# Substitutions in a minibinder against HutD

The target was HutD from Pseudomonadota.

Target sequence: MSAAPQRFDLREIAPQPWKNGAGVTREIAFGGASAGDFDWRLSVAEVARDAPFSAFPGIDRCIVLLRGAGMRLRSPDGTLDHALTVPLDPFRFSGDVALDATLVDGPCRDFNVMTRRGAWRAEVSVQRGQGLLSPADVTMVMCVDGNWTVDGVTLEPMQGLLLAIPPAAGWGEGASLLAVRLLEDRSP

Starting binder sequence: MEIKYDIADTKGMSPEERKELKKKLRKLIREMYDEGKGAFNPLYQKLVKLLLALEAQDEGYYN

Folding the sequences together gives this model.
């Protein structure tokens, strides 16, 4: 018997303040345990001031700007220097080193995917209109704007689903759906 | 009476007690996952959230 879809609404998730007071994180879900904690993590951050982003050694990351003017992400040695200013344009990077985030103009909201390198990987996409997603071990979808219907469930912005079986059908007129396909390496 | 695993229940713990709790949580999370009680199990989510909250408080993790 497969697990039932789990609905979430970011507005119902308690924010966790950062120790430095510069932002909060809402944790959507976690999975995997090859290292005794998590192998993948889905979250949304609200960044209110310039702040460091923590290192997560051995973790691959993908960040998506959801709201705001964006931020510049820089590593201490300058080898990573990226302007995250285009909404819904995923940016992949290594979590091995911490970054400095400088806001372009005011607070931002960003979506984050973390996966443990070698154990899990993630494919992040933005769906517009109609479509099916390729198979994955775990699928997350979240409505960003407009309304989306996914397997008979209507999602408003900030609402989503975590699915053990990819959705059979989904559509949204003039809307954007953020989709994450989580894939376990070395699955039996 | 049930003892809940949330961050409020760790108030007053020594650094050594927090370290041992983290070890216990990692083992339990691993065991639950191996039994198929992973991401879609509410207790699994609660335990991982607790572990990460402890690590965030102790190490100061940010976005």
């Amino acid at each position: 018997m497969s697990a039932a879809p789990q609905r979430f609404d970011l507005r119902e998730i308690a924010p966790q303040p950062w120790k430095n007071g510069a932002g909060v994180t809402r944790e959507i879900a976690f999975g995997g345990a090859s290292a005794g904690d998590f192998d993948w993590r889905l979250s949304v951050a609200e960044v209110a001031r310039d702040a460091p982003f923590s290192a997560f050694p051995g973790i691959d990351r993908c960040i998506v700007l959801l709201r705001g003017a964006g931020m510049r992400l820089r590593s201490p040695d300058g080898t990573l220097d990226h302007a995250l200013t285009v909404p819904l344009d995923p940016f992949r990077f290594s979590g091995d080193v911490a970054l400095d985030a400088t806001l372009v103009d005011g607070p931002c909201r960003d979506f984050n995917v973390m996966t443990r390198r070698g154990a899990w990987r993630a494919e992040v996409s933005v769906q517009r209109g109609q479509g099916l997603l390729s198979p994955a071990d775990v699928t997350m979808v979240m409505c960003v704007d407009g309304n989306w219907t996914v397997d008979g469930v209507t999602l408003e912005p900030m609402q989503g689903l975590l699915l053990a079986i990819p959705p059979a059908a989904g559509w949204g007129e003039g809307a954007s759906l953020l989709a994450v396909r989580l894939l376990e390496d070395r699955s039996p | 009476m049930e003892i809940k695993y949330d961050i409020a229940d760790t108030k007053g713990m020594s650094p050594e007690e927090r370290k041992e709790l983290k070890k216990k949580l990692r083992k339990l999370i691993r065991e639950m996952y191996d039994e198929g009680k992973g991401a879609f199990n509410p207790l699994y989510q609660k335990l991982v959230k607790l572990l990460l909250a402890l690590e965030a408080q102790d190490e100061g993790y940010y976005n």

Nothing here was measured; every structure and every effect on binding was predicted.

1. The first mutant, Y61W+Y62N, altered the binder's C-terminal loop, where Y61 lay against target F56 and Y62 only grazed target W18, S54 and F56. It was predicted to boost binding and became the parent sequence. W61 stayed on F56, while N62 settled against target W18 and F53 and hydrogen-bonded to target S54 and the P52 backbone. Binder E55 no longer sat near the like-charged target D37, and binder Q57 lost a backbone hydrogen bond to target K19. A better-seated loop may explain the gain, though neither substitution was isolated.

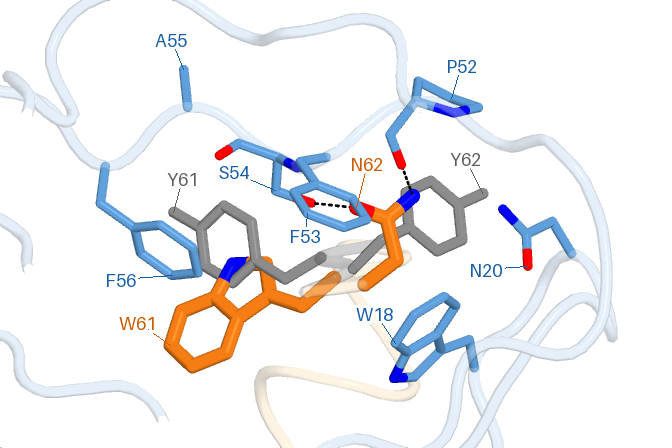
Y61W+Y62N near target W18, P52, F53, S54 and F56, with old side chains gray, new ones orange and target residues blue. Only one of the repeated predictions is pictured each time, with dashes for its possible hydrogen bonds; the text follows the consensus of the predictions, so the two can differ.

2. F40N replaced a binder loop residue whose ring nestled among target A3, Q6, V138, L162, L163 and A164. Predicted affinity decreased sharply, and the mutant could not be placed reliably on HutD. A small polar amide was probably a poor replacement for a phenyl ring in such a largely hydrophobic pocket.

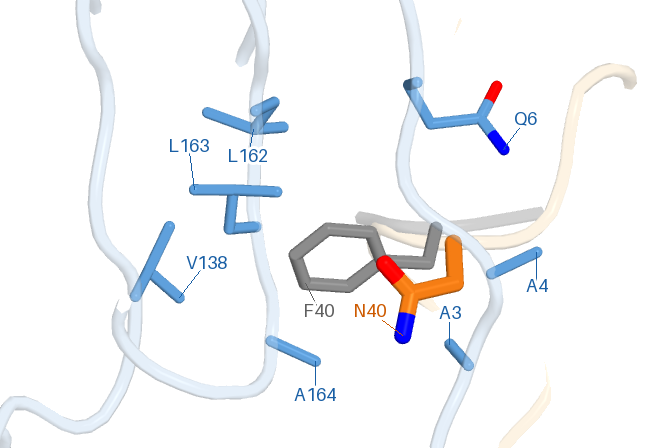
F40N, overlaid on the parent's pose, with target A3, Q6, V138, L162, L163 and A164.

3. In the binder's second helix, L52F changed a leucine that touched target F30 and F38. This substitution was expected to enhance affinity greatly, and it joined Y61W+Y62N in the parent sequence. F52 kept those aromatic neighbours and also reached target E27, R41 and F56, while binder W61 picked up a contact with target S54. The broader ring seemed to fill an aromatic-lined site that leucine had only partly occupied.

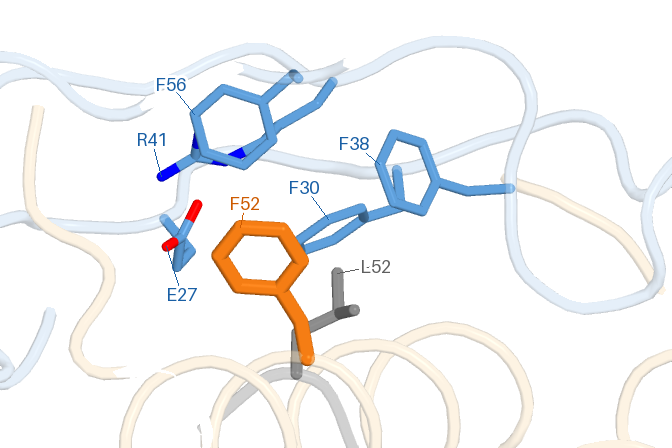
L52F with target E27, F30, F38, R41 and F56.

4. L51I+N62H combined a second-helix position resting on target D37 with the loop asparagine that engaged target W18, P52, F53 and S54. The pair was predicted to diminish binding and was dropped. I51 still touched D37. H62 retained W18 and the hydrogen bonds, but leaned on target N20 and P52 instead of F53. The cost could have come from that shift or from isoleucine, whose β-branched side chain suits a helix less well than leucine does.

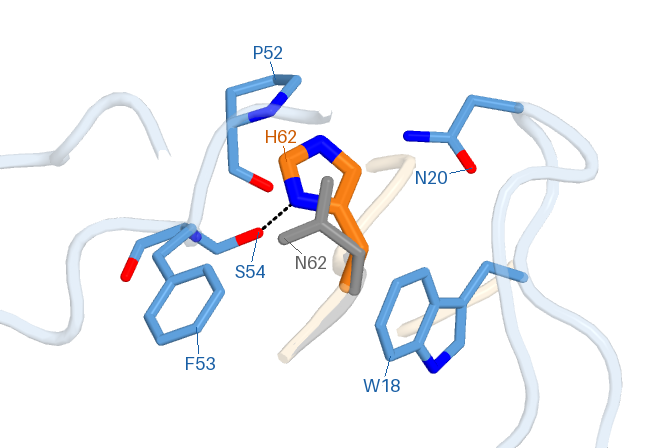
N62H with target W18, N20, P52, F53 and S54.

5. Next came Q45E+N63G. Binder Q45, in the second helix, touched target A29 and hydrogen-bonded to the backbone of target F30. The terminal N63 lay against target W18, A45 and F53, with hydrogen bonds to target R61, D110 and N112. Predicted affinity decreased steeply, and no dependable bound structure emerged. Glutamate's carboxylate cannot donate a hydrogen bond as an amide can, and glycine has no side chain to pack, so either change could have been responsible.

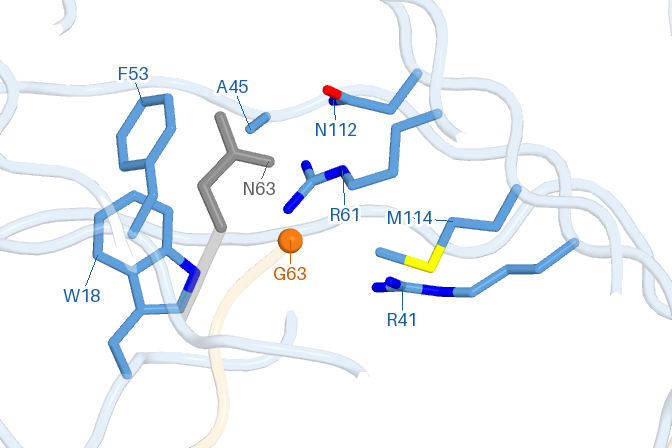
N63G, overlaid on the parent's pose, with target W18, A45, F53, R61 and N112.

6. V48S+F52Y altered adjacent turns of the second helix, where V48 touched target F30 and F52 sat among target E27, F30, F38, R41 and F56. Predicted affinity was essentially unchanged, so the parent sequence stood. S48 still met F30, and Y52 kept the ring's contacts while adding a hydrogen bond to R41. Both substitutions may have been neutral, or a gain at one may have offset a loss at the other.

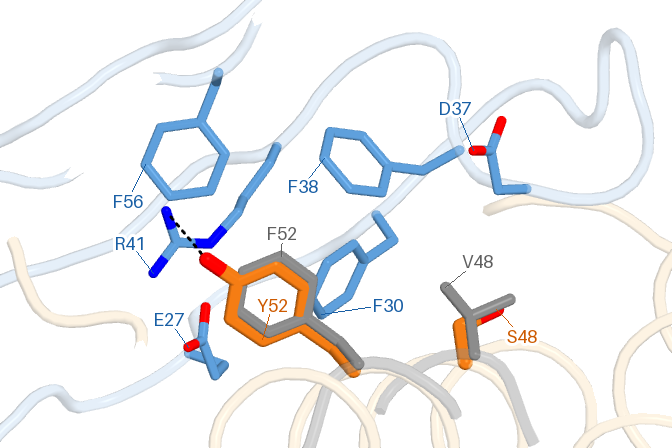
V48S+F52Y with target E27, F30, F38, R41 and F56.

7. In the same helix, K49L+L51I replaced a lysine that lay along target E27 and F30 and hydrogen-bonded to the backbone of target E27 and I28, together with the leucine beside target D37. The mutant was expected to reduce affinity considerably. Both new side chains kept their packing partners, but the lysine's hydrogen bonds vanished and binder N62 lost contact with target F53. The missing amino group was a plausible cause, although this pair could not separate it from the effect of I51.

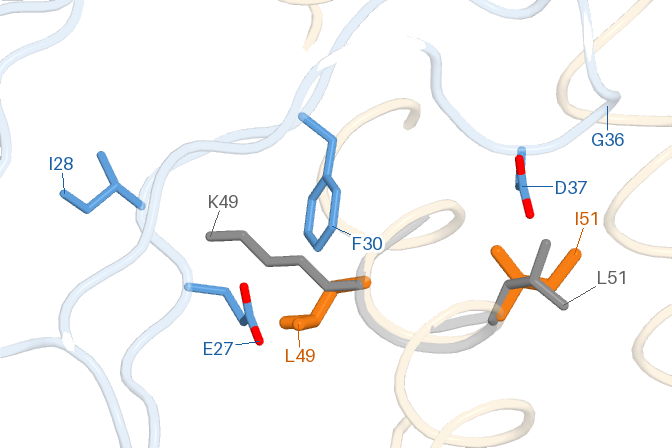
K49L+L51I with target E27, I28, F30 and D37.

8. A39K put a long, charged side chain in place of a binder loop alanine that sat against target W40. A large decrease in predicted affinity followed. K39 lost the W40 contact and only brushed target F30, D137 and V138. Presumably the methyl group fitted closely where lysine could not, and the nearby aspartate offered too little in return.

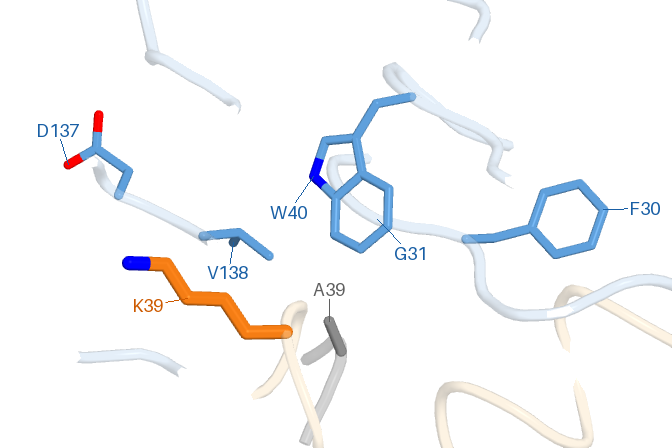
A39K with target F30, W40, D137 and V138.

9. In the binder's first helix, R26Y replaced an arginine that made only glancing contact with target G36 in the parent sequence. It was predicted to diminish binding severely, leaving the binder's placement uncertain. So slight a contact did not explain the loss. Arginine might have contributed longer-range attraction to target D37 or helped the binder's own fold.

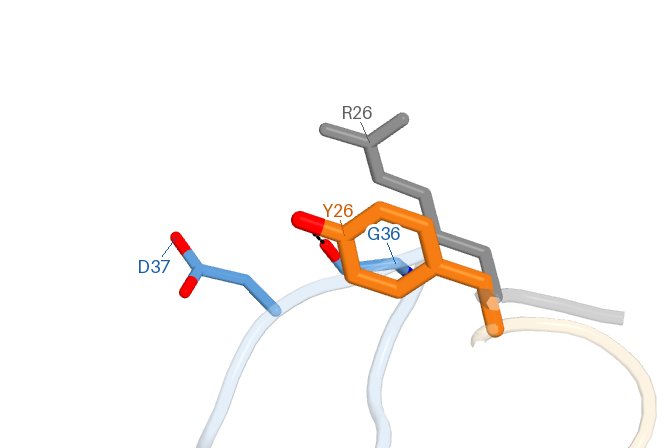
R26Y with target G36 and D37.

10. N62V removed the loop amide from a residue that rested on target W18 and F53 and hydrogen-bonded to target P52 and S54. Predicted affinity held about level, and the substitution was not adopted. V62 packed against W18 and P52 and bonded to S54 through its main chain, while binder N63 lost contact with target A45. The amide's hydrogen bonds therefore looked dispensable, perhaps because backbone bonding and nonpolar packing sufficed.

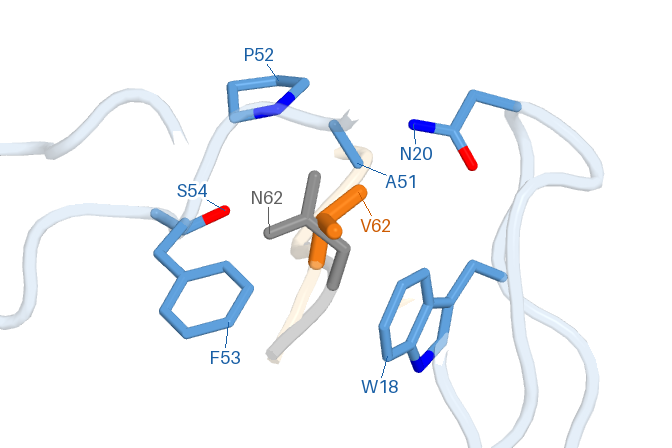
N62V with target W18, P52, F53 and S54.

11. V48I added a carbon to the second-helix valine that touched target F30. The mutant was expected to leave affinity much as it was, and valine stayed in the parent sequence. I48 reached target F38 as well as F30, and binder R26 closed on target G36, but binder L51 came away from target D37. The extra bulk apparently redistributed contacts without improving the overall fit.

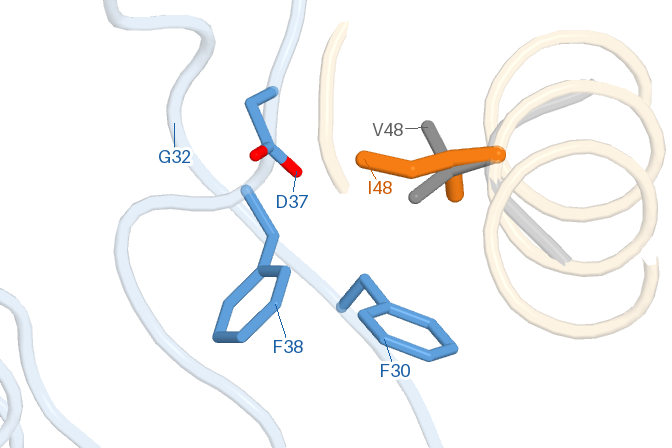
V48I with target F30, D37 and F38.

12. K49L was then made alone, again replacing the lysine that packed against target E27 and F30 and bonded to the E27 and I28 backbone. Predicted affinity decreased. Leucine preserved the packing but could make none of those hydrogen bonds, which suggested that the lysine's charged tip mattered. The loss was milder than with K49L+L51I, hinting that L51I had added a cost in that pair.

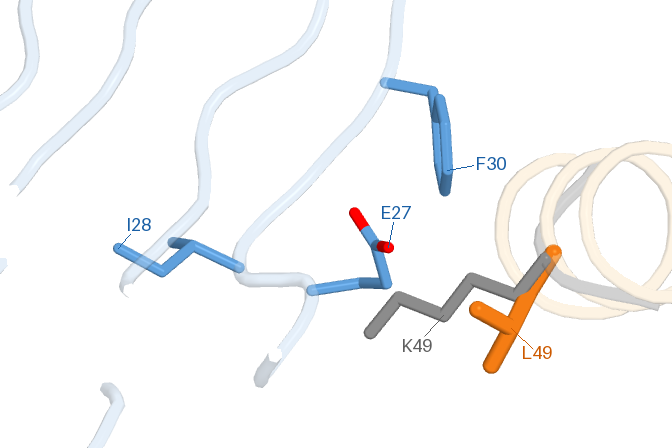
K49L with target E27, I28 and F30.

13. Q45Y+F52R exchanged the second-helix glutamine at target A29 and F30 for an aromatic residue, and the ring among target E27, F30, F38, R41 and F56 for a cation. Together they were expected to reduce affinity drastically. The modelled complex was too uncertain for new contacts to be read. Tyrosine may have been unable to reproduce the glutamine's bond to the target backbone, and arginine would have brought positive charge near target R41, but their shares of the loss were unresolved.

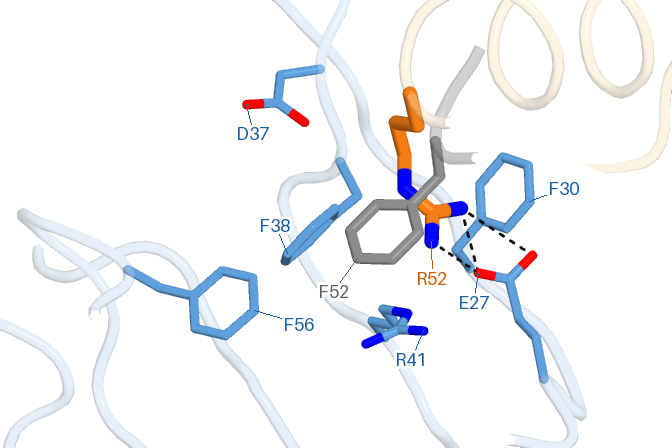
F52R with target E27, F30, F38, R41 and F56.

14. Binder R30, in the first helix, hydrogen-bonded to the backbone of target S34, and R30Y swapped it for an aromatic residue. The substitution was predicted to diminish binding greatly, and it gave no trustworthy binding geometry. A rigid ring probably could not reach that stretch of target backbone as the long, flexible arginine had.

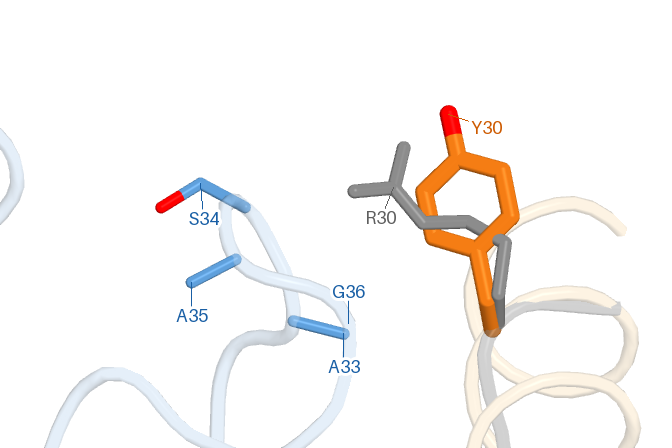
R30Y, overlaid on the parent's pose, with target A33, S34, A35 and G36.

15. F40Y added a hydroxyl to the binder loop ring surrounded by target A3, Q6, V138, L162, L163 and A164. Predicted affinity decreased markedly. Y40 kept most of the packing, hydrogen-bonded to the backbone of L163 and A164, and bonded to Q6 through its own backbone, so the contacts alone did not account for the result. Stripping water from the hydroxyl and fitting it into this pocket may have cost more than the bonds repaid.

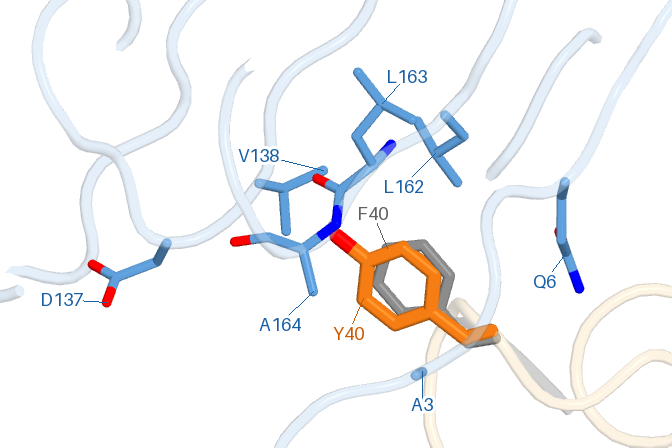
F40Y with target A3, Q6, V138, L162, L163 and A164.

16. Y44F took the hydroxyl off a second-helix tyrosine that lay on target G31 and hydrogen-bonded to the backbone of target G32. No appreciable change in binding was predicted, and the parent sequence was retained. F44 lost the bond and only skimmed target F30, G31 and G32. The tyrosine's bond probably added little net stability, as is common where water can serve equally well.

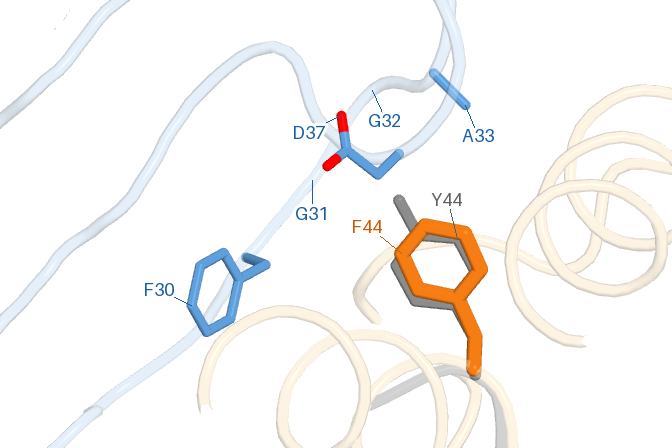
Y44F with target F30, G31 and G32.

17. Q45L placed a nonpolar side chain of similar size where the binder's glutamine touched target A29 and bonded to the target F30 backbone. This was expected to reduce affinity substantially, and the mutant found no well-defined position on HutD. As a single substitution, it showed the position's sensitivity directly. A need for the amide as a well-placed hydrogen-bond donor would also fit the earlier mutants containing Q45E and Q45Y.

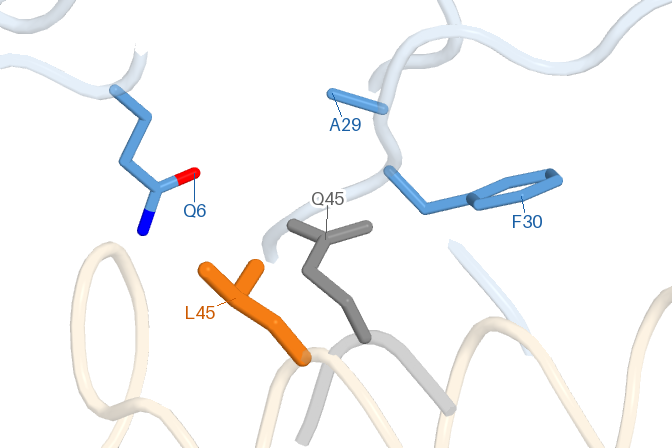
Q45L with target Q6, A29 and F30.

18. R30M+K49L removed a positive charge from each binder helix, affecting the arginine bonded to the target S34 backbone and the lysine bonded to that of target E27 and I28. The combination was predicted to diminish binding strongly. Those hydrogen bonds disappeared, although L49 still touched target E27 and F30. Binder M30 and R26 now rested on target G36, and binder N62 lost target F53. The loss exceeded that of K49L alone, consistent with a contribution from the arginine's bond or charge.

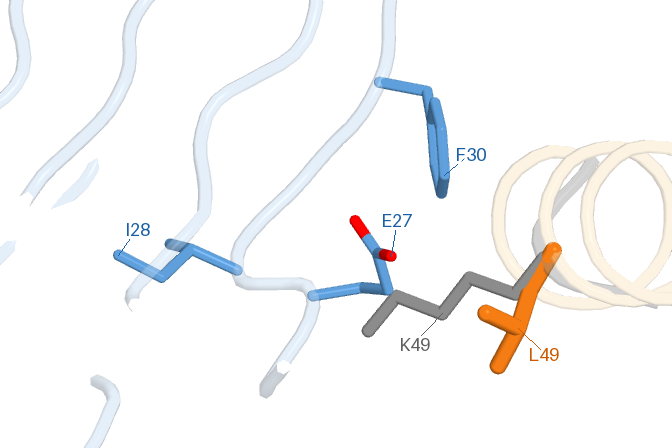
The K49L substitution of R30M+K49L, with target E27, I28 and F30.

The best design overall was the third mutant, carrying L52F+Y61W+Y62N. Its complex was modelled with confidence, and its predicted affinity was far higher than that of the starting binder.

Final binder sequence: MEIKYDIADTKGMSPEERKELKKKLRKLIREMYDEGKGAFNPLYQKLVKLLFALEAQDEGWNN

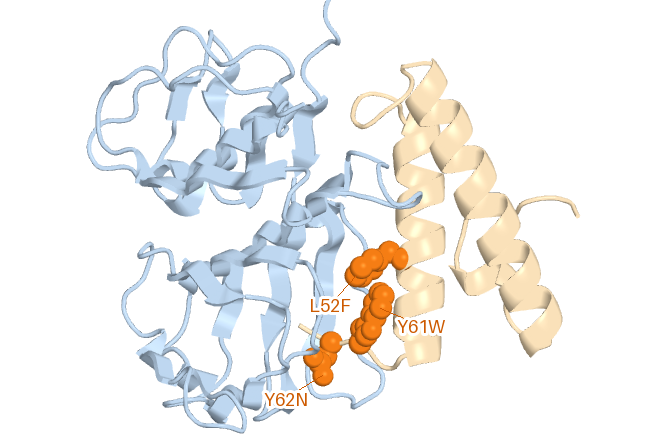
The whole final complex, with HutD pale blue, the binder pale orange and the side chains that differ from the start as orange spheres.

Against HutD, the predictions favored a binder with aromatic anchors at positions 40 and 52. Position 40 needed phenylalanine in the pocket around target V138, L162 and L163, where both asparagine and tyrosine were costly. At position 52, phenylalanine among target F30, F38 and F56 gave the only gain traceable to a single substitution, and tyrosine was tolerated alongside V48S. In the binder's tail, W61 and N62 were favored as a pair, although valine served about as well at 62. Binder N63 was well connected around target W18, D110 and N112 but was never changed alone.

The predictions also favored polar side chains that reached the target's backbone from E27 to S34, namely binder Q45, R30 and K49. Alanine was preferred to lysine at binder position 39, and arginine to tyrosine at 26, the latter for reasons the contacts left unclear. Positions 44 and 48 accepted conservative changes. The changes to avoid were added polarity at 40, a long charged side chain at 39, nonpolar or aromatic replacements for the donors at 30 and 45, leucine at 49 and, less certainly, isoleucine at 51.